# Minibinder variants against the bacterial flagellar protein FlbD

Target sequence (FlbD): MITVTRLNNSALVINPDLIISIEETPDTIITLSNGEKITVQEEVKEVIRRVIDFRRCIFNPSLPIE

Starting minibinder (89 residues): SPAHDRNVVVGRASRAQVDRIERAGRRRAARLGIGVEVEKHPFPEGKILIFIFFRPLPTDDEALTREQARRAIALMQQIAAEFVALVAQ

Here is the predicted structure of the unmutated complex.
Amino acid sequence: MITVTRLNNSALVINPDLIISIEETPDTIITLSNGEKITVQEEVKEVIRRVIDFRRCIFNPSLPIE
Amino acid sequence: SPAHDRNVVVGRASRAQVDRIERAGRRRAARLGIGVEVEKHPFPEGKILIFIFFRPLPTDDEALTREQARRAIALMQQIAAEFVALVAQ
């Protein structure tokens, strides 16, 4: 789950697996697989970063060698 | 920058499915005269997390930029829907 901020400053929790597209025109609009659209305060880059971080795709199986 | 043109498809799929949707996105973007960029990240179970960005090509012509931005949004919506359908097969 990732947290985003609606224009009214309320928090919204989204399952990032449901996200199919993100657009910035100029507001950031997230489209879900069911066709629902959500307008958020975060920029597209920040939503993308949160999607990547949620998967915790830390592919560093070798810890620092020290 | 106030002229944001970031329109991105988000998906997770097998390498073959990702390659197919990327190829379709690049071909159509070229036909429409708009820019395309792709980012790929590893995803569990041998899948790939892909982001496909569509945006205006660099130009000083504001009217052309606005037209390309509209085309980029439309293409993003088409590719996103096709990707969902492809993964659901």
């Amino acid at each position: 789950m990732i947290t985003v901020t609606r224009l009214n400053n309320s928090a919204l929790v989204i399952n990032p697996d449901l996200i199919i597209s993100i657009e910035e025109t100029p507001d950031t609009i997230i489209t879900l697989s069911n066709g629902e659209k959500i307008t958020v305060q975060e920029e597209v880059k920040e939503v993308i970063r949160r999607v990547i971080d949620f998967r915790r795709c830390i592919f560093n199986p070798s810890l620092p060698i020290e | 920058s106030p002229a944001h043109d970031r329109n991105v498809v988000v998906g997770r799929a097998s390498r073959a499915q990702v390659d197919r949707i990327e190829r379709a996105g690049r071909r159509r973007a070229a036909r429409l005269g708009i820019g395309v960029e792709v980012e790929k990240h590893p995803f569990p179970e041998g899948k790939i997390l892909i982001f496909i960005f569509f945006r205006p090509l660099p130009t000083d012509d504001e009217a052309l930029t606005r037209e390309q931005a509209r085309r980029a949004i439309a293409l993003m919506q088409q590719i996103a829907a096709e990707f969902v359908a492809l993964v659901a097969q």

The site on FlbD combines a strand, Ile20 to Glu24, with a helical face bearing Val44, Ile48, Val51, Ile52, Arg55, Ile58 and Phe59. The binder's first strand pairs with the target strand, its second and third strands meet the helical face, and its second helix lies against target Ile20, Ser21 and Glu23. Every structure and binding outcome here is computed, not measured.

Mutant 1. Relative to the starting design, p.Arg6Tyr+p.Leu49Arg is predicted to bind far worse. Binder Arg6 pairs its backbone with target Glu24, while binder Leu49, on the third strand, rests against target Val51. The mutant cannot be placed reliably, so its contacts are unknown. A charge beside hydrophobic Val51 may be costly, but neither mutation is tested alone, and both are dropped.

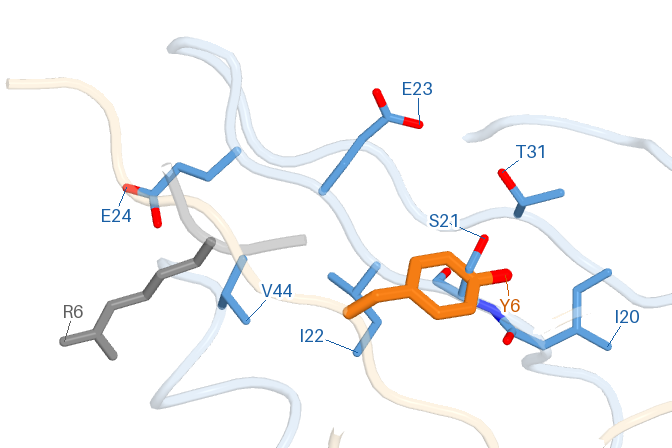
The p.Arg6Tyr mutation overlaid on the earlier pose near target Ile22, Glu24 and Val44, with the old side chain gray, the new one orange and target residues blue. In every panel, a dashed line is a polar contact in that particular model; some don't hold up in repeat predictions, and the text doesn't count them.

Mutant 2. p.Phe53Ile+p.Met76His strengthens predicted binding. On the binder's third strand, Phe53 sits against target Ile48, which the smaller Ile53 only grazes. In the second helix, binder Met76 contacts target Ser21 and Glu23, whereas His76 lies against Glu23 and hydrogen-bonds to it. Target Ile20 also gains contact with binder Val10 and loses it with binder Ala80. The new bond may help, though the two mutations cannot be separated. This mutant becomes the current lead.

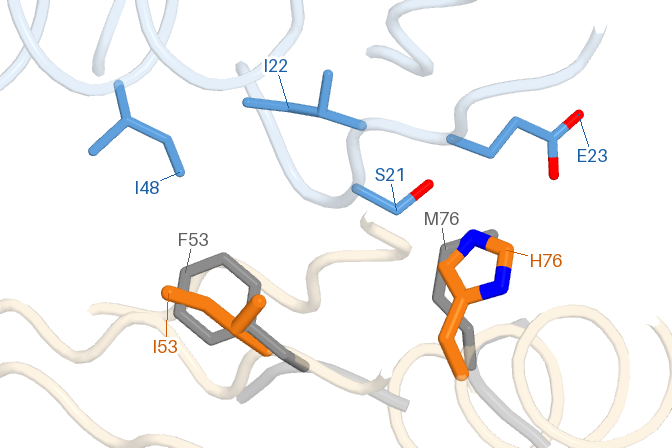
The p.Phe53Ile+p.Met76His mutations with target Ser21, Ile22, Glu23 and Ile48.

Mutant 3. Introducing p.Val8Tyr+p.Val10Phe into the current lead sharply decreases its modelled affinity. These first-strand valines make backbone hydrogen bonds with target Ile22 and Ile20, and their side chains fit among target Ile19, Ile20, Ile22 and Ile48. No dependable complex emerges with the aromatic pair, possibly because the rings need more room than the paired strands allow. The valines stay.

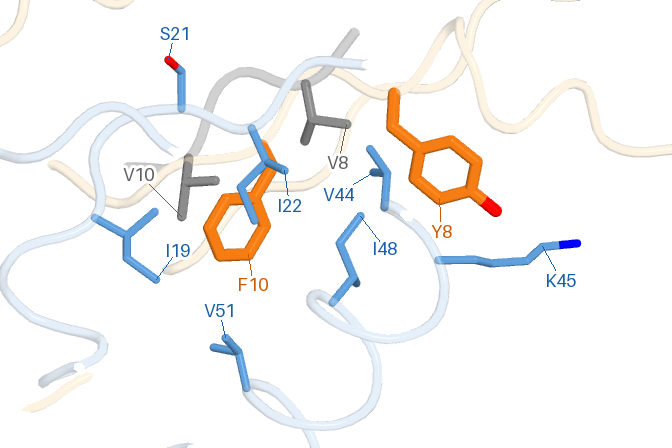
The p.Val8Tyr+p.Val10Phe mutations with target Ile19, Ile22, Val44 and Ile48.

Mutant 4. In the prediction, p.Phe43Asp+p.His76Ile neither clearly helps nor hurts binding. On the binder's second strand, Phe43 contacts target Asp17 and Arg55, while Asp43 meets target Phe59 instead. Binder Ile76 still touches target Glu23 but cannot hydrogen-bond through its side chain. Either that bond matters little or the changes offset each other. The current lead is unchanged.

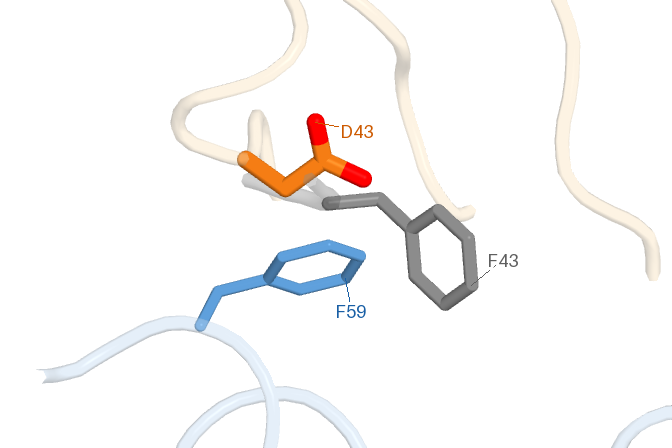
The p.Phe43Asp mutation beside target Phe59, with the old binder overlaid on the new pose.

Mutant 5. Against the current lead, p.His41Phe+p.Pro42Asp is computed to bind far worse. In the binder's second strand, His41 leans on target Ile52 and Pro42 just reaches target Phe59. The mutant's placement is too uncertain to assign contacts. Losing proline's backbone constraint or adding charge near a hydrophobic surface could matter, as could the larger ring at 41. Neither mutation is kept.

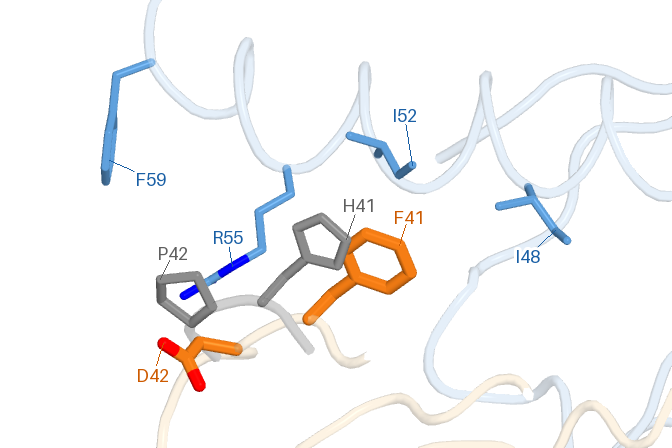
The p.His41Phe+p.Pro42Asp mutations with target Ile48, Ile52, Arg55 and Phe59.

Mutant 6. p.Arg6Lys weakens predicted binding. Binder Lys6 keeps the backbone pairing with target Glu24, but loses a further hydrogen bond to that residue and the packing against target Val44 and Lys45. The bond from binder His76 to target Glu23 also disappears. Since the charge is conserved, arginine's reach or shape is the likelier difference. Arg6 is retained.

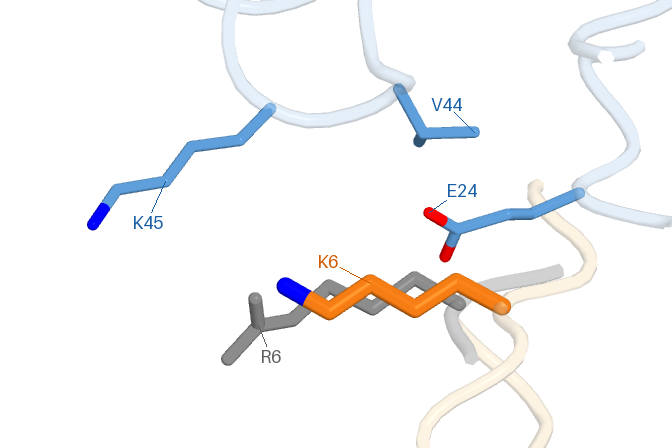
The p.Arg6Lys mutation with target Glu24, Val44 and Lys45.

Mutant 7. Introducing p.Ile73His into the binder increases its predicted affinity. Ile73, in the second helix, only brushes target Glu23, whereas His73 packs against it and forms a hydrogen bond. A polar donor plausibly suits this carboxylate better than a hydrocarbon does. Binder His76 gives up its own bond to Glu23, binder Asp5 gains contact with target Thr25, and binder Arg6 no longer sits close to the like charge of target Lys45. This is now the current lead.

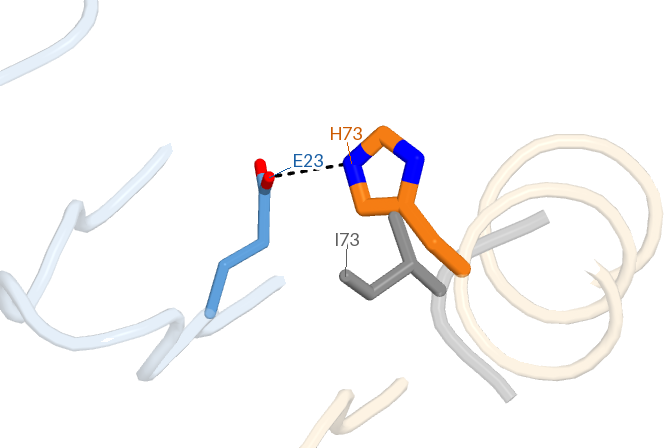
The p.Ile73His mutation with target Glu23.

Mutant 8. When modelled, p.Val9Tyr+p.Arg12Tyr hurts binding badly. On the binder's first strand, Val9 makes marginal contact with target Ile20, while Arg12 lies against target Asp17 and hydrogen-bonds to the backbone of Pro16 and Asp17. The mutant yields no trustworthy pose. Tyrosine lacks arginine's charge and multiple donors, which may loosen this end of the strand, although bulk at position 9 could also contribute. Both mutations are discarded.

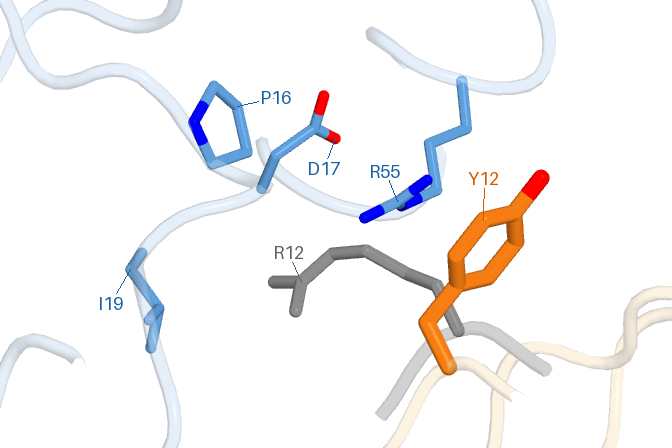
The p.Arg12Tyr mutation with target Pro16, Asp17, Ile19 and Arg55.

Mutant 9. Compared with the current lead, p.Arg6Tyr+p.Val84Arg is predicted to bind worse. Binder Tyr6 preserves the backbone pairing with target Glu24, adds packing against target Val44 and Lys45, and hydrogen-bonds to the latter. In the second helix, binder Arg84 keeps valine's contact with target Ile20 and bonds to the backbone of target Ser33. These gains do not explain the decline, though a charge beside Ile20 might carry a cost. The pair is not carried forward.

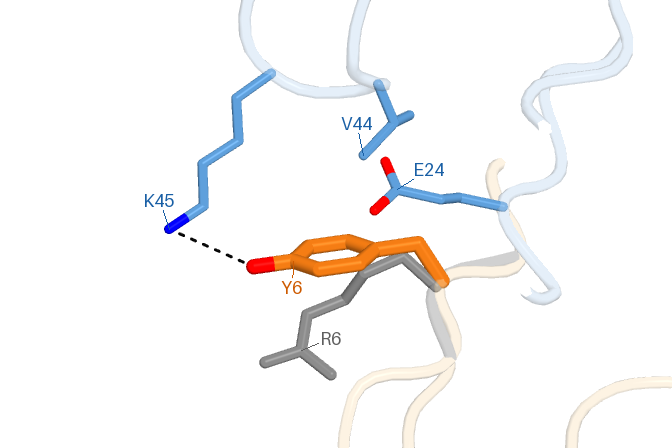
The p.Arg6Tyr mutation with target Glu24, Val44 and Lys45.

Mutant 10. p.Ser14Thr+p.His41Tyr weakens computed binding. Binder position 14 lies in a loop and has no consistent target contact as either serine or threonine. Binder Tyr41 meets target Ile52, as histidine does. Binder Arg6 now lies against target Lys45, which may add repulsion, but contacts at the mutated positions offer no explanation. The current lead stands.

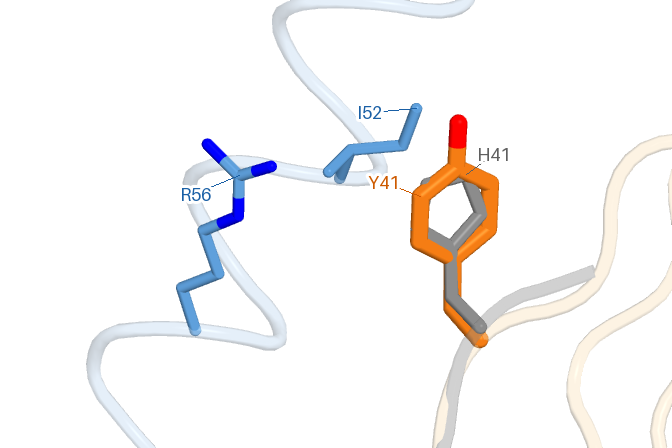
The p.His41Tyr mutation with target Ile52 and Arg56.

Mutant 11. Introducing p.Phe51Leu into the binder greatly decreases its expected affinity. Phe51, on the third strand, spans target Ile48, Val51 and Ile52, and with leucine there the binder has no well-defined position on FlbD. Because this mutation stands alone and remains hydrophobic, it suggests that the patch needs the breadth of the aromatic ring. Phe51 stays.

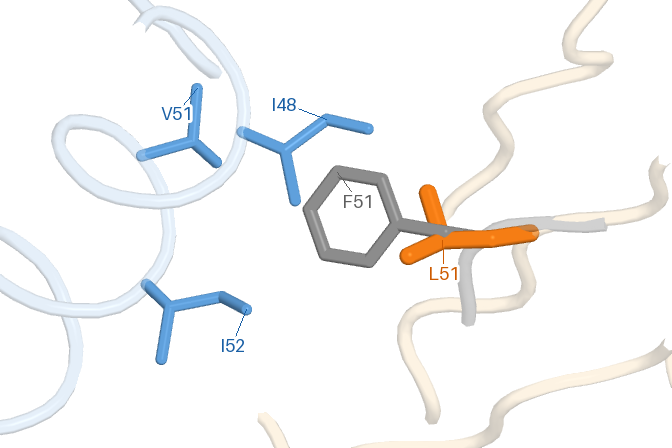
The p.Phe51Leu mutation with target Ile48, Val51 and Ile52.

Mutant 12. In the model, p.Glu39Tyr neither helps nor hurts binding appreciably. Binder Glu39, on the second strand, skims target Ile48 and Ile52, and Tyr39 makes no lasting target contact. New contacts elsewhere, including a hydrogen bond from binder His76 to target Ser21, bring no clear benefit. The position appears peripheral, and the mutation is not adopted.

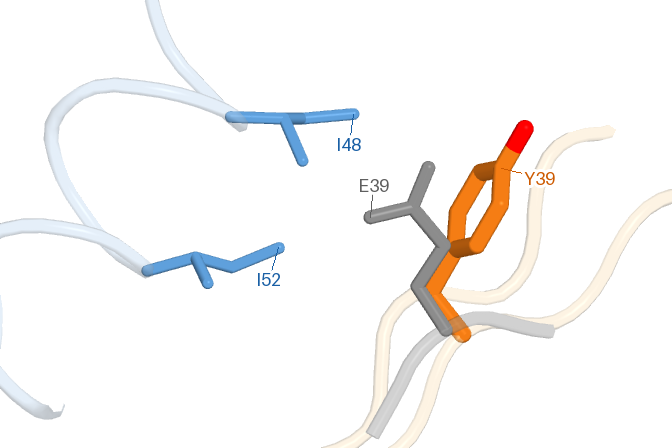
The p.Glu39Tyr mutation with target Ile48 and Ile52.

Mutant 13. Relative to the current lead, p.Val9Leu+p.Pro44Ile is predicted to bind far worse. Binder Val9 and Pro44 only lightly touch target Ile20 and Arg55, respectively, and the mutant cannot be positioned with confidence. Such slight contacts do not account for the loss. Valine's preference for strands or proline's rigidity may instead support the binder's own shape. Both residues are retained.

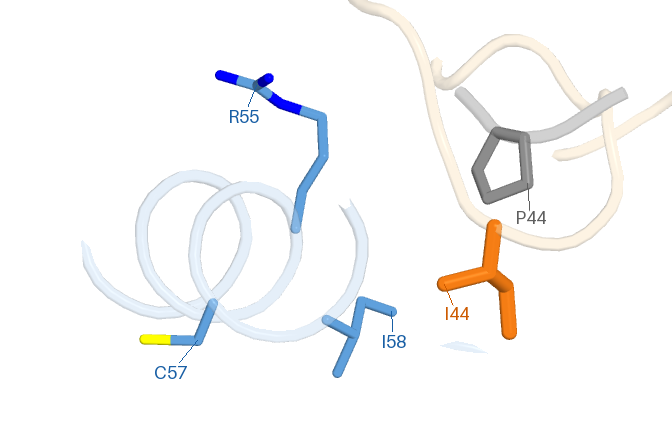
The p.Pro44Ile mutation with target Arg55, Cys57 and Ile58.

Mutant 14. p.Asn7Phe+p.His76Met strengthens modelled binding. On the binder's first strand, Asn7 scarcely reaches target Ile22, Glu23 and Thr25, whereas Phe7 settles against Glu23 and Thr25. Binder Met76, the starting residue, covers target Ser21 as well as the Glu23 that His76 contacts, while binder Val10 loses its packing against target Ile20. With binder His73 already bonding to Glu23, broader packing nearby may be more useful than another histidine, though neither mutation is isolated. The mutant becomes the current lead.

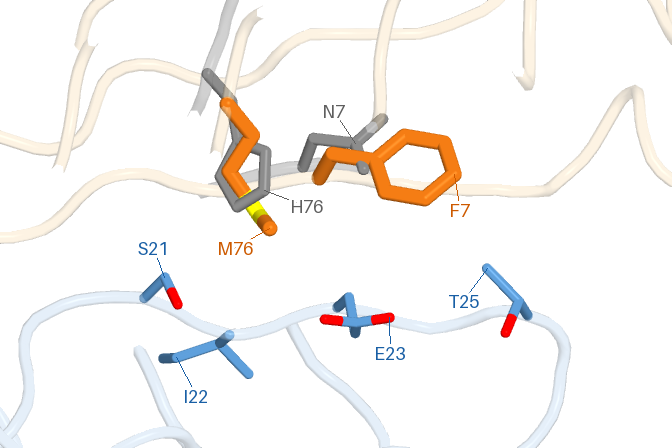
The p.Asn7Phe+p.His76Met mutations with target Ser21, Ile22, Glu23 and Thr25.

Mutant 15. Introducing p.Phe43Asp into the binder leaves its predicted affinity about the same. Phe43 rests against target Arg55, while Asp43 forms a salt bridge with it and touches target Phe59. However, binder Arg12 loses its salt bridge with target Asp17 and its bond to the backbone of target Pro16, and approaches the like charge of Arg55. Gains and losses may cancel. The current lead keeps Phe43.

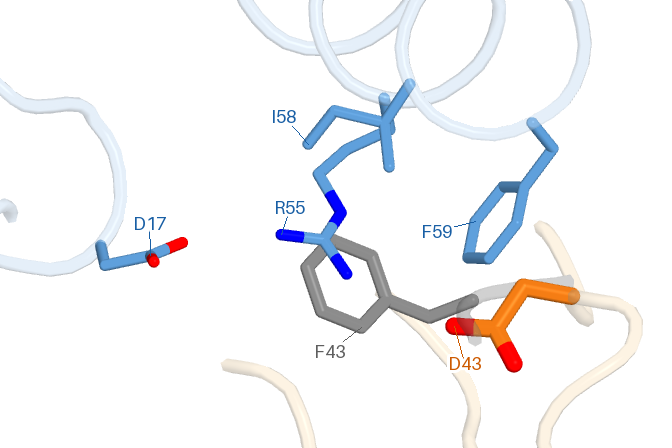
The p.Phe43Asp mutation with target Asp17, Arg55, Ile58 and Phe59.

Mutant 16. When modelled, p.Asp5Pro+p.His41Tyr hurts binding. Binder Asp5, in a loop, sits against target Thr25, but Pro5 only grazes Glu24 and Thr25. Binder His41 contacts target Ile52 and Arg55, whereas Tyr41 keeps only Ile52. Binder Pro42, Pro44 and Leu49 also lose contacts with target Arg55, Ile58 and Val51, respectively. A looser fit on the helical face may outweigh new contacts at binder Val10 and Arg12. Neither mutation is kept.

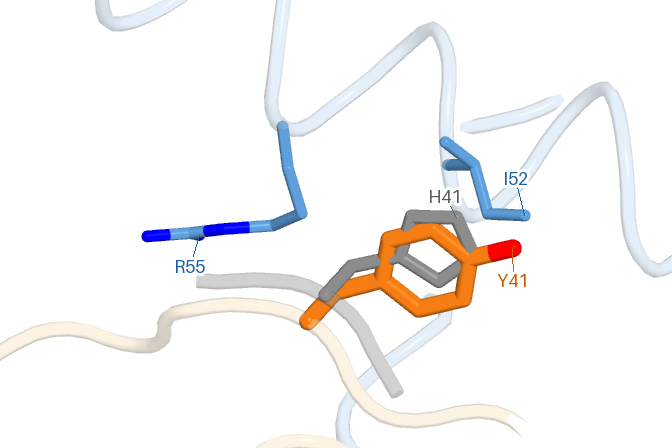
The p.His41Tyr mutation with target Ile52 and Arg55.

The best design overall is mutant 14, which is predicted to bind far better than the start. It carries p.Asn7Phe+p.Phe53Ile+p.Ile73His, with position 76 back to methionine.

Final sequence: SPAHDRFVVVGRASRAQVDRIERAGRRRAARLGIGVEVEKHPFPEGKILIFIIFRPLPTDDEALTREQARRAHALMQQIAAEFVALVAQ

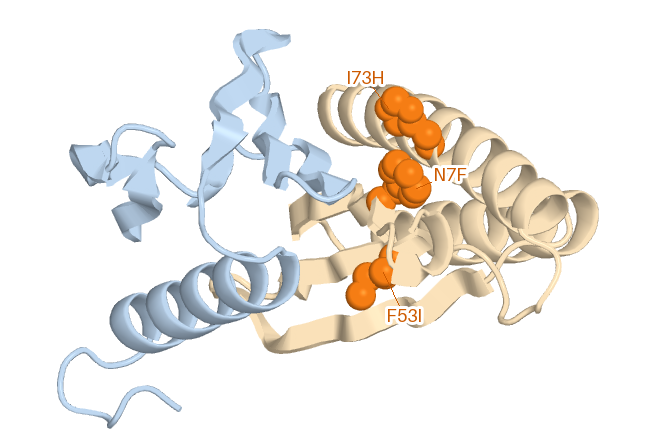
The final complex, with FlbD pale blue, the binder pale orange and side chains that differ from the start as orange spheres.

The predictions favor a binder that pairs its backbone at positions 6, 8 and 10 with target Glu24, Ile22 and Ile20. Along this binder strand, the preferred design has compact valines at 8 to 10, arginine rather than lysine at 6, and Arg12 reaching target Pro16 and Asp17. The clearest single-mutation evidence supports a broad aromatic at binder position 51, over target Ile48, Val51 and Ile52, and a hydrogen-bonding histidine at binder position 73, facing target Glu23. Binder Phe7 and Met76 are favored together for packing around that glutamate, while binder positions 39 and 43 tolerate the replacements tried.

The predictions argue against shrinking binder Phe51. With less certainty, since the evidence comes from double mutants, they also disfavor larger side chains at binder positions 8 to 10, tyrosine at 12, larger rings in place of His41, replacement of Pro42 or Pro44, and arginine in place of hydrophobic Leu49 or Val84.